Design review of a nanobody against a bacterial pilus assembly protein

The starting design was a nanobody that sat on a mostly helical face of a bacterial pilus assembly protein, using all three CDR loops and part of its framework. Every structure and every change in binding described here came from a computational model, and none was measured. Residues are numbered sequentially along each chain, not by an antibody scheme.

Target sequence: MQKTIIDSGPLIALFDGSDKYHNKVLNFIKSYKGKLITSWPVITEVSHMLDFNLQVQIDFLKWCEMGGIEVYNITQDEISNIRIMMEKYIDIPMDLANGTLMYIANKEKIKNIVSIDSDFDIYITLKKQSLNNLLKKT

Starting nanobody: QVQLQESGGGLVQPGGSLRLSCAASGSIDNVLFMGWYRQPPGKQREWVATIVGRTATSYADSVKGRFAISRDNAKNTVYLQMNDLKPEDTAVYYCNAFKIGSESWGQGTQVTVSS

Structure prediction before any mutation:
């Protein structure tokens, strides 16, 4: 089964019908046949950005619970890997949420991402390749 | 399997209103989105409106400001309130539900707007 990591931007857009990316993200999810994977820092960022309406925040969490995305578990002993990566990209920069996604991509050998953020064009995996952004191709 | 049953269609004059209902049953626990599509006579099915969760709604440009999608969680029912109807809104209206790995459609309900 195909695995793709998903960033905060698309998830925020999905839960805001006025967002210019709303329909693009909705259509992508309807056509995608694999797993969408994210991290708790991304979920926290999305929930924070949806704080204009508590019911929307709850709806987002229910959507995650129902299997809209899979939350990857990162343990304390994995923090150093993320910190080192954030140090490498200090001048871009790389925030914690992006760092967790790049870590997951490296560890799980995932080549695909769904993101609105252009910074993922710059970040390079251990295979010396940028992630393939599936949202830009749709 | 998700089963969907539309109701509320009919004949209405231009400028009039109708409220469509879509009752969902079966394996509804994992339904991520619901929405409405329509198929005008001799044309392809086109998207009308979508609801994600309870509050995230979006609409085709041709119906914005005239149509409103809503959801009643207690009844597992999605509604399409259609106001200021025009002859161009004449179509079979289909309810749609999406869950991971599958997409379900109702049988459709006819809406006819004629002078």
């Amino acid at each position: 089964m195909q695995k793709t990591i998903i960033d905060s931007g698309p998830l925020i857009a999905l839960f805001d019908g006025s967002d210019k990316y709303h329909n693009k993200v909705l259509n992508f999810i309807k056509s995608y046949k694999g797993k969408l994977i994210t991290s708790w820092p991304v979920i926290t960022e999305v929930s924070h950005m949806l704080d204009f309406n508590l019911q929307v925040q709850i709806d987002f969490l229910k959507w995650c619970e129902m299997g809209g995305i899979e939350v990857y578990n990162i343990t304390q002993d994995e923090i150093s890997n993320i910190r080192i990566m954030m140090e490498k990209y200090i001048d871009i920069p790389m925030d914690l949420a992006n760092g967790t996604l790049m870590y997951i991509a490296n560890k799980e050998k995932i080549k695909n991402i769904v993101s609105i953020d252009s910074d993922f064009d710059i970040y390079i995996t251990l295979k010396k390749q940028s992630l393939n952004n599936l949202l830009k191709k749709t | 399997q998700v089963q969907l049953q539309e109701s509320g269609g009919g004949l209405v004059q231009p400028g009039g209103s109708l409220r469509l209902s879509c009752a969902a049953s079966g394996s509804i626990d994992n339904v991520l989105f619901m929405g409405w599509y329509r198929q005008p006579p001799g044309k392809q099915r086109e998207w009308v409106a979508t609801i994600v969760g309870r509050t995230a709604t979006s609409y085709a440009d041709s119906v914005k400001g005239r149509f409103a999608i809503s959801r009643d969680n207690a009844k597992n029912t999605v509604y399409l309130q259609m106001n200021d109807l025009k002859p161009e809104d004449t179509a079979v209206y289909y309810c749609n539900a999406f869950k991971i790995g599958s997409e379900s459609w109702g049988q459709g309900t006819q809406v006819t707007v004629s002078s």

In CDR1, Leu32 lay against the target's Trp63, Met66 and Gly68, and Phe33 against its Leu14, Leu26, Ile29 and Lys30. In CDR2, Thr50 met target Leu26, Val52 covered Leu14 and Phe15, and Ala56 also touched Phe15. Binder Arg54 rested on target Gln55 and made a backbone hydrogen bond to Asp59, while binder Ser58 hydrogen-bonded to His22. The target's Lys30 was held by hydrogen bonds from framework Tyr37 and CDR3 Asn96 and by a salt bridge from Glu103. Binder Phe98 leaned on that lysine and Ile29, and framework Trp47 on target Asn23.

When Val31→Ala was made in CDR1, predicted binding stayed put. The valine had only grazed target Met66, and the alanine made no lasting contact. Elsewhere, binder Ile100 reached target Gly67 while binder Phe33 left Ile29. The valine apparently contributed little, and the starting design remained the parent, meaning the best design so far and the base for the next swap.

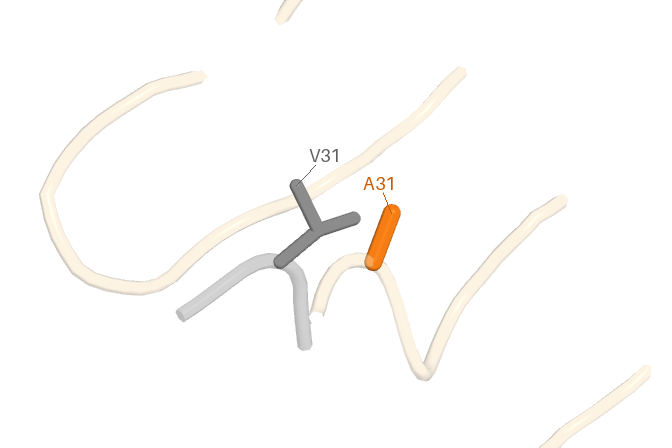
The Val31→Ala swap, with the old side chain gray and the new one orange; target residues, blue in close-ups, are too distant to appear here. Throughout, dashed lines are the polar contacts of just the one model drawn; the text goes by what most predictions agree on, which may be fewer bonds.

From what the model said, Ser58→Tyr in CDR2 likely diminished binding severely. The serine had hydrogen-bonded to target His22, whereas the mutant could not be placed reliably on the target. Tyrosine also carries a hydroxyl, but at the far end of a rigid ring that may not have fitted there. The swap was dropped.

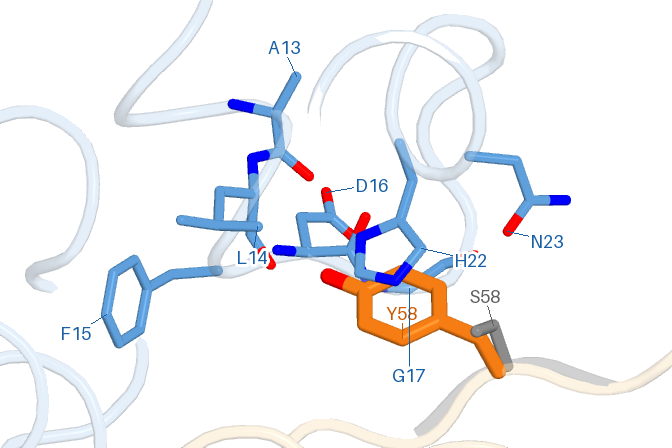
Ser58→Tyr laid onto the parent's pose, near target Gly17, His22 and Asn23.

As a result of Ala56→Val in CDR2, predicted affinity was gained. The alanine had touched target Phe15, while the valine lay against Asp16 and the target's own Val56. CDR1 also engaged target Lys62, through the backbone of Asp29, a hydrogen bond from Asn30 and packing by Leu32. In exchange, binder Phe33 lost Ile29 and Lys30, and binder Val52 lost Leu14. The branched side chain plausibly filled space that alanine left open, though the wider shifts may have contributed. This mutant became the parent.

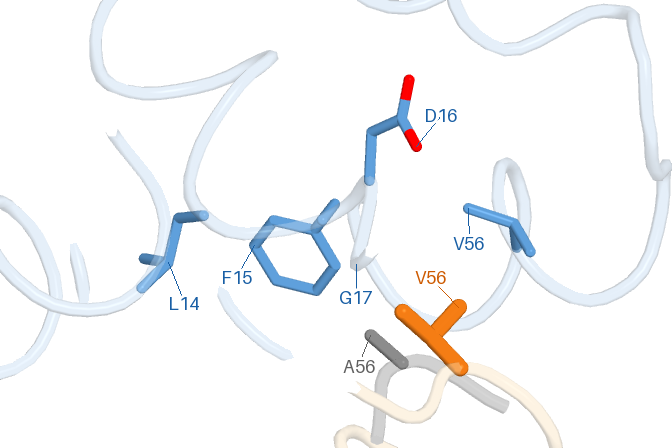
Ala56→Val in the binder, with the target's Phe15, Asp16 and Val56.

When Leu32→Val was made in CDR1, computed binding went down sharply. The leucine had nestled against target Lys62, Trp63 and Met66, and with valine the model found no dependable arrangement. Valine is also hydrophobic, but it is shorter and branches nearer the backbone, so it probably could not reach this patch. The parent kept its leucine.

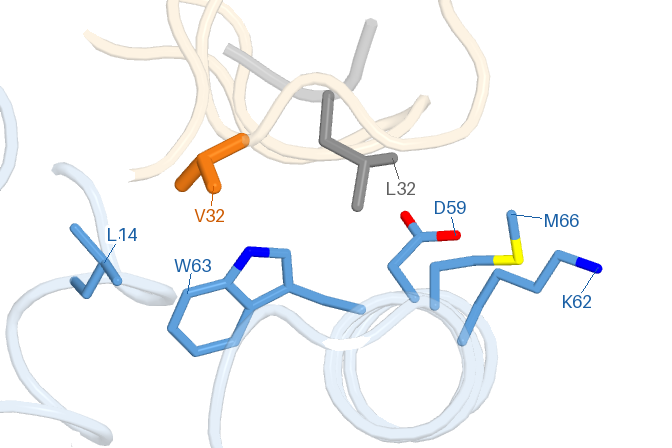
Leu32→Val beside target Lys62, Trp63 and Met66.

According to the model, Phe33→Trp in CDR1 likely weakened binding a great deal. In the parent, the phenyl ring sat among target Leu14, Phe15, Leu26 and Trp63. The mutant's position was too uncertain to read contacts from, but this hydrophobic hollow may have been too tight for the larger indole ring. The swap was not kept.

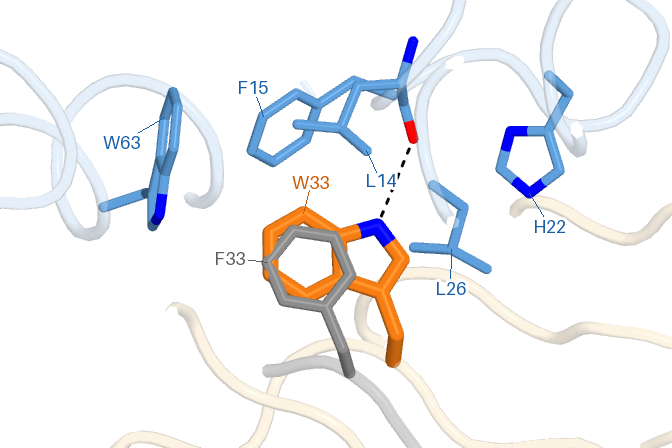
Phe33→Trp among target Leu14, Phe15, Leu26 and Trp63.

As a result of Asn96→Phe in CDR3, much of the predicted affinity was lost. The asparagine had hydrogen-bonded to target Lys30, and the mutant gave no trustworthy complex. A phenyl ring cannot replace the amide as a partner for the lysine's charged tip, and it may also have crowded the other binder residues gathered there. Asn96 stayed.

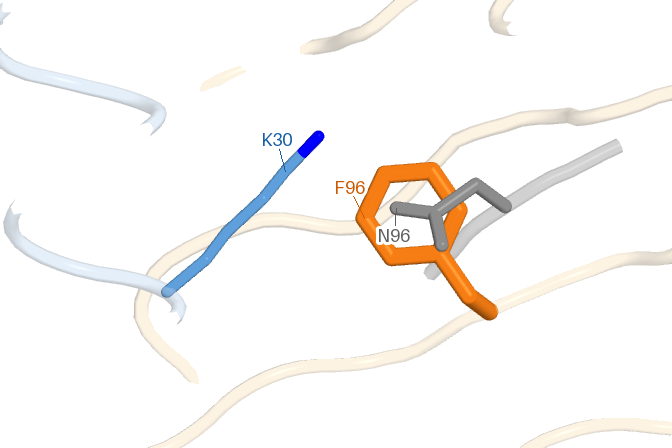
Asn96→Phe next to target Lys30.

With Val52→Tyr in CDR2, modelled binding fell steeply. The valine had rested on target Phe15, while the tyrosine mutant did not settle into a credible binding mode. Aromatic rings can pair well when they have room, so the likely trouble was a long, polar-tipped side chain in a space suited to a compact one. The parent was unchanged.

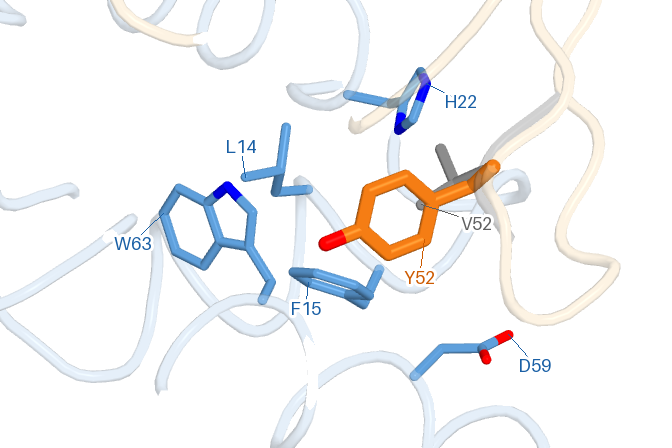
Val52→Tyr laid onto the parent's pose, near target Leu14, Phe15 and Trp63.

The model indicated that Phe33→Arg likely diminished binding greatly. The swap removed the ring that lay among target Leu14, Phe15, Leu26 and Trp63, and no reliable placement emerged. Burying a charge among those side chains would be costly, especially near target Lys30. Together with the tryptophan mutant, this suggested a site selective for both size and nonpolar character, and Phe33 was retained.

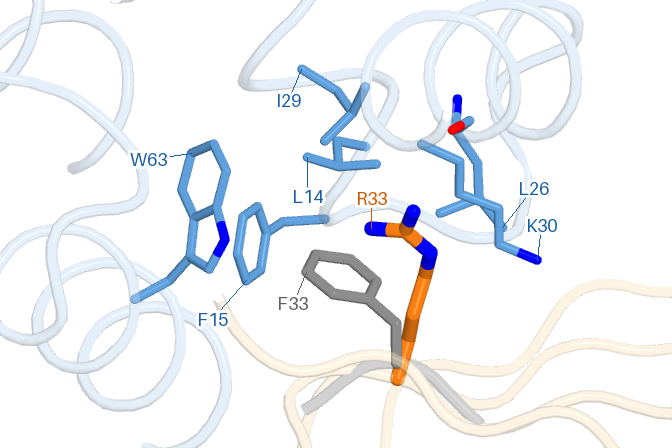
Phe33→Arg laid onto the parent's pose, with target Leu14, Phe15, Leu26, Lys30 and Trp63.

Following Asp29→Ser in CDR1, computed affinity was lost. The aspartate had made a backbone hydrogen bond to target Lys62. The serine only brushed that lysine, and binder Leu32 lost contact with it too. Since serine has the same backbone, the effect was presumably indirect: the negative charge may have attracted the lysine or helped shape the loop. The swap was set aside.

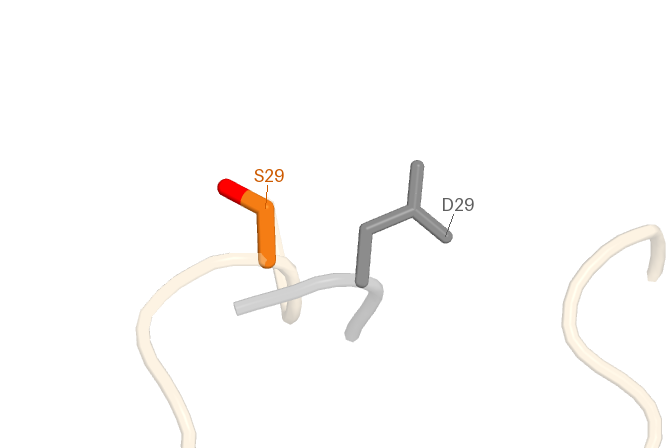
Asp29→Ser, with the parent laid onto the mutant's pose and no target residue close enough to draw.

When Leu32→Met was made, predicted binding went up. The methionine kept the leucine's contacts with target Lys62, Trp63 and Met66 and extended to Asp59. Elsewhere, binder Phe33 traded Phe15 for Ile29, binder Val56 picked up Phe15, and binder Ser58 moved its hydrogen bond from the Gly17 backbone to His22. The bond from binder Asn30 to Lys62 disappeared. A longer, unbranched side chain probably followed this surface better, consistent with the loss seen for valine. This mutant, which also carried Val56, became the parent.

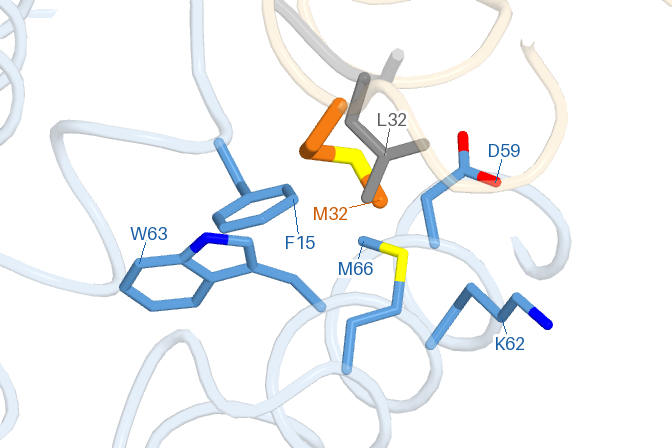
Leu32→Met with target Asp59, Lys62, Trp63 and Met66.

From what the model said, Gly53→Met in CDR2 likely enhanced binding. The glycine had scarcely reached target Asp59, whereas the methionine lay against Phe15, Asp59, Lys62, Trp63 and Met66. Binder Thr55 gained backbone and side-chain hydrogen bonds to Asp59, and binder Phe33 returned to Lys30. CDR1 gave up some ground, with Asn30 easing off Met66, Met32 leaving Lys62 and Phe33 leaving Trp63. The new side chain seemed to fill a largely hydrophobic gap that glycine had left empty. It was carried forward with Met32 and Val56 in the new parent.

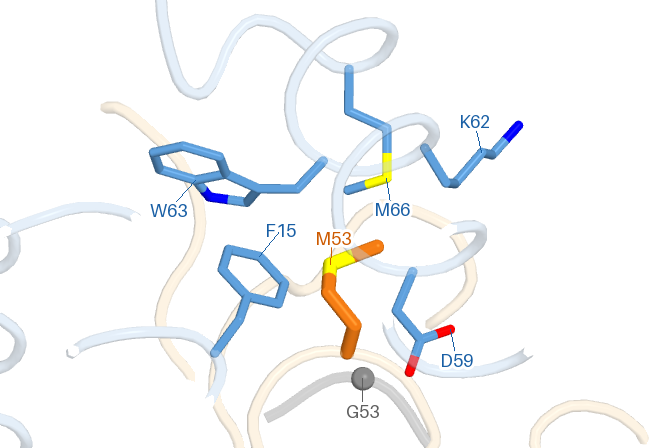
Gly53→Met with target Phe15, Asp59, Lys62, Trp63 and Met66.

As a result of the reversion Met32→Leu, predicted affinity dropped heavily. The methionine had touched target Trp63 and Met66, but the leucine kept only Trp63, and binder Met53 lost Met66 as well. This penalty was more pronounced than the earlier gain from methionine, which hinted that the binder's Met32 and Met53 supported each other around target Met66. The parent kept Met32.

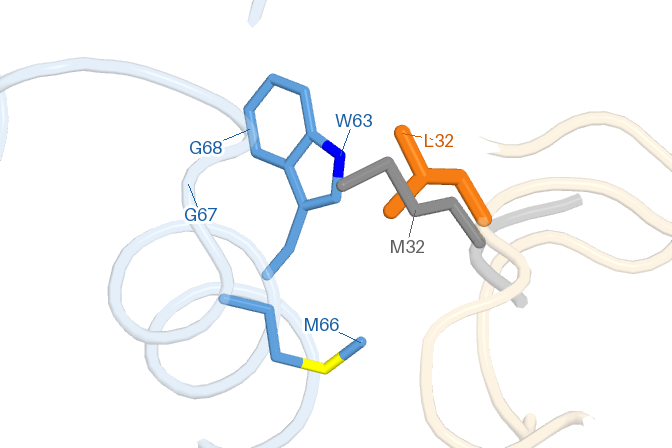
Met32→Leu beside target Trp63, Met66, Gly67 and Gly68.

With Val31→Phe in CDR1, modelled binding stayed about where it was. Like the valine, the ring merely skimmed target Met66, and binder Ile100 lost its contact with Gly67. Neither a smaller nor a larger side chain had mattered here, as would be expected at the rim of an interface. The swap was not adopted.

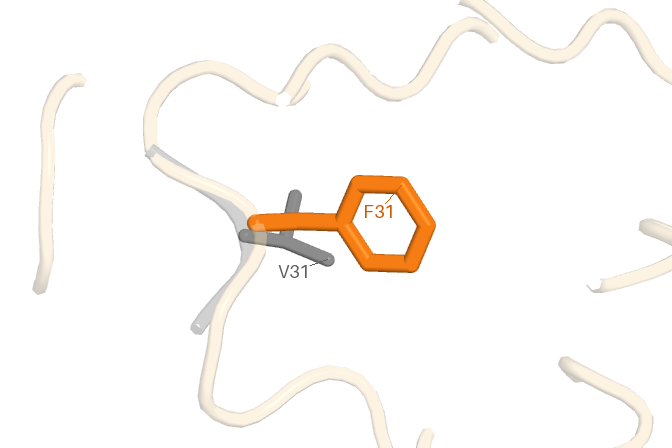
Val31→Phe, with no target residue close enough to draw.

By the model's account, Met32→His likely reduced binding. The histidine lay against target Trp63 and hydrogen-bonded to it, but it lacked the methionine's contact with Met66, and binder Ile100 came away from Gly67. The new polar bond apparently did not repay the lost nonpolar packing, so the parent stood.

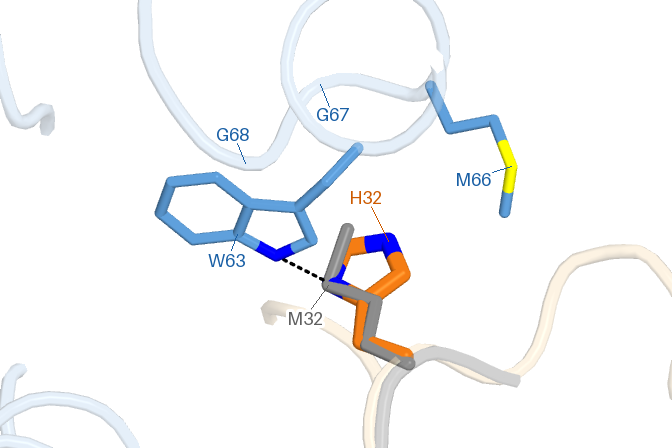
Met32→His beside target Trp63, Met66 and Gly67.

Ser58→Gln cost a large part of the predicted affinity. The serine had touched target Gly17 and hydrogen-bonded to His22. The glutamine reversed those roles, bonding to the Gly17 backbone and resting against His22. That exchange alone hardly explained so large a loss, although the tyrosine result also pointed to a position with little room. Ser58 stayed.

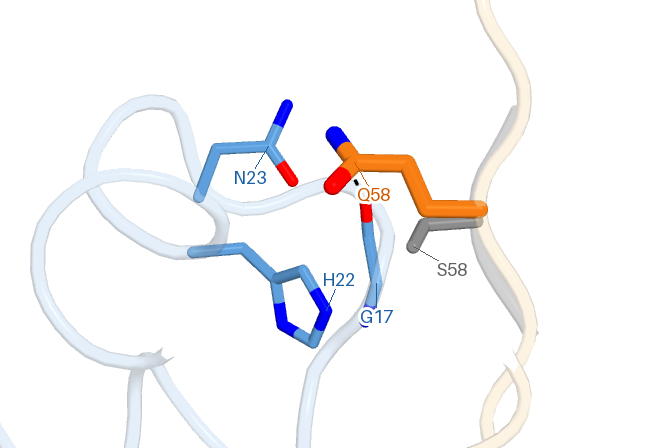
Ser58→Gln with target Gly17, His22 and Asn23.

When Glu103→Arg was made in CDR3, computed binding went far down. The glutamate had formed a salt bridge with target Lys30. The arginine still lay along that lysine and hydrogen-bonded to its backbone, but the salt bridge was gone, as was the bond from binder Asn96. Setting one positive charge beside another probably disrupted the polar cluster there. The swap was discarded.

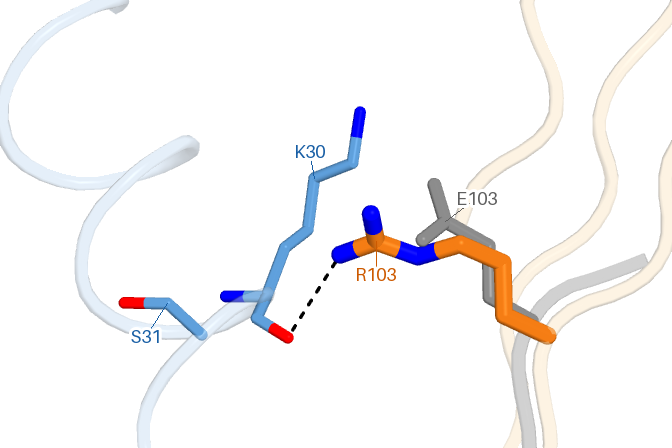
Glu103→Arg with target Lys30 and Ser31.

From what the model said, Asn30→Arg in CDR1 likely had no real effect on binding. The asparagine had made only glancing contact with target Met66, while the arginine lay against it and hydrogen-bonded to its backbone. The added contacts brought no clear benefit, perhaps because ordering a long, flexible side chain offset them. The parent kept Asn30.

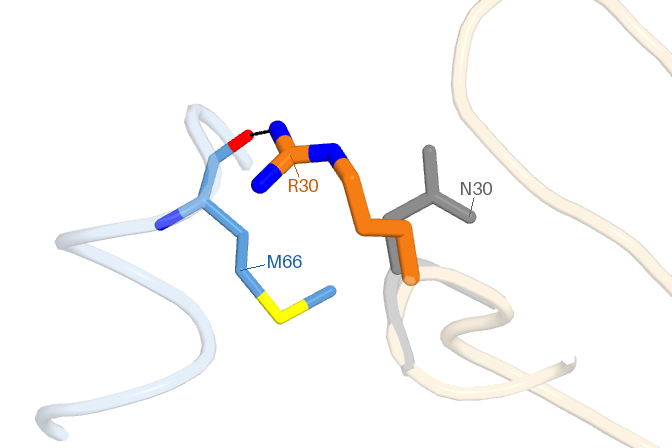
Asn30→Arg next to target Met66.

The best design overall combined Leu32→Met, Gly53→Met and Ala56→Val. It was predicted to bind far better than the starting nanobody, and its interface was modelled with confidence.

Final nanobody: QVQLQESGGGLVQPGGSLRLSCAASGSIDNVMFMGWYRQPPGKQREWVATIVMRTVTSYADSVKGRFAISRDNAKNTVYLQMNDLKPEDTAVYYCNAFKIGSESWGQGTQVTVSS

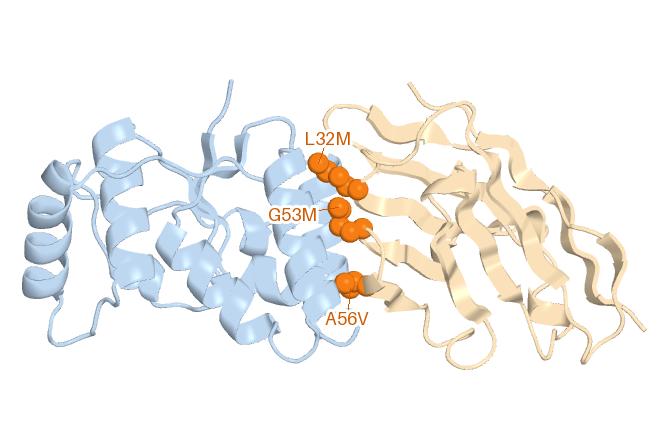
The whole final complex, with the target pale blue, the binder pale orange and the side chains that differ from the start shown as orange spheres.

The predictions favored a binder that covered the target's hydrophobic surface around Phe15, Trp63 and Met66 with long, flexible, nonpolar side chains, namely methionine at binder positions 32 and 53. Alongside them, they favored phenylalanine at 33 against target Leu14, Leu26 and Ile29, and compact valines at 52 and 56 near Phe15. On the polar side, they preferred a small serine at 58 for target His22, aspartate over serine at 29, and Asn96 with a negatively charged Glu103 around target Lys30. Binder Tyr37 and Phe98 also held that lysine, and Arg54 and Thr55 bonded to target Asp59, but these positions were never varied.

The predictions argued against valine, leucine or histidine in place of methionine at binder position 32, a larger ring or a positive charge at 33, bulky replacements at 52, 58 or 96, and a positive charge facing target Lys30. Binder positions 30 and 31 tolerated the swaps tried but offered no predicted gain.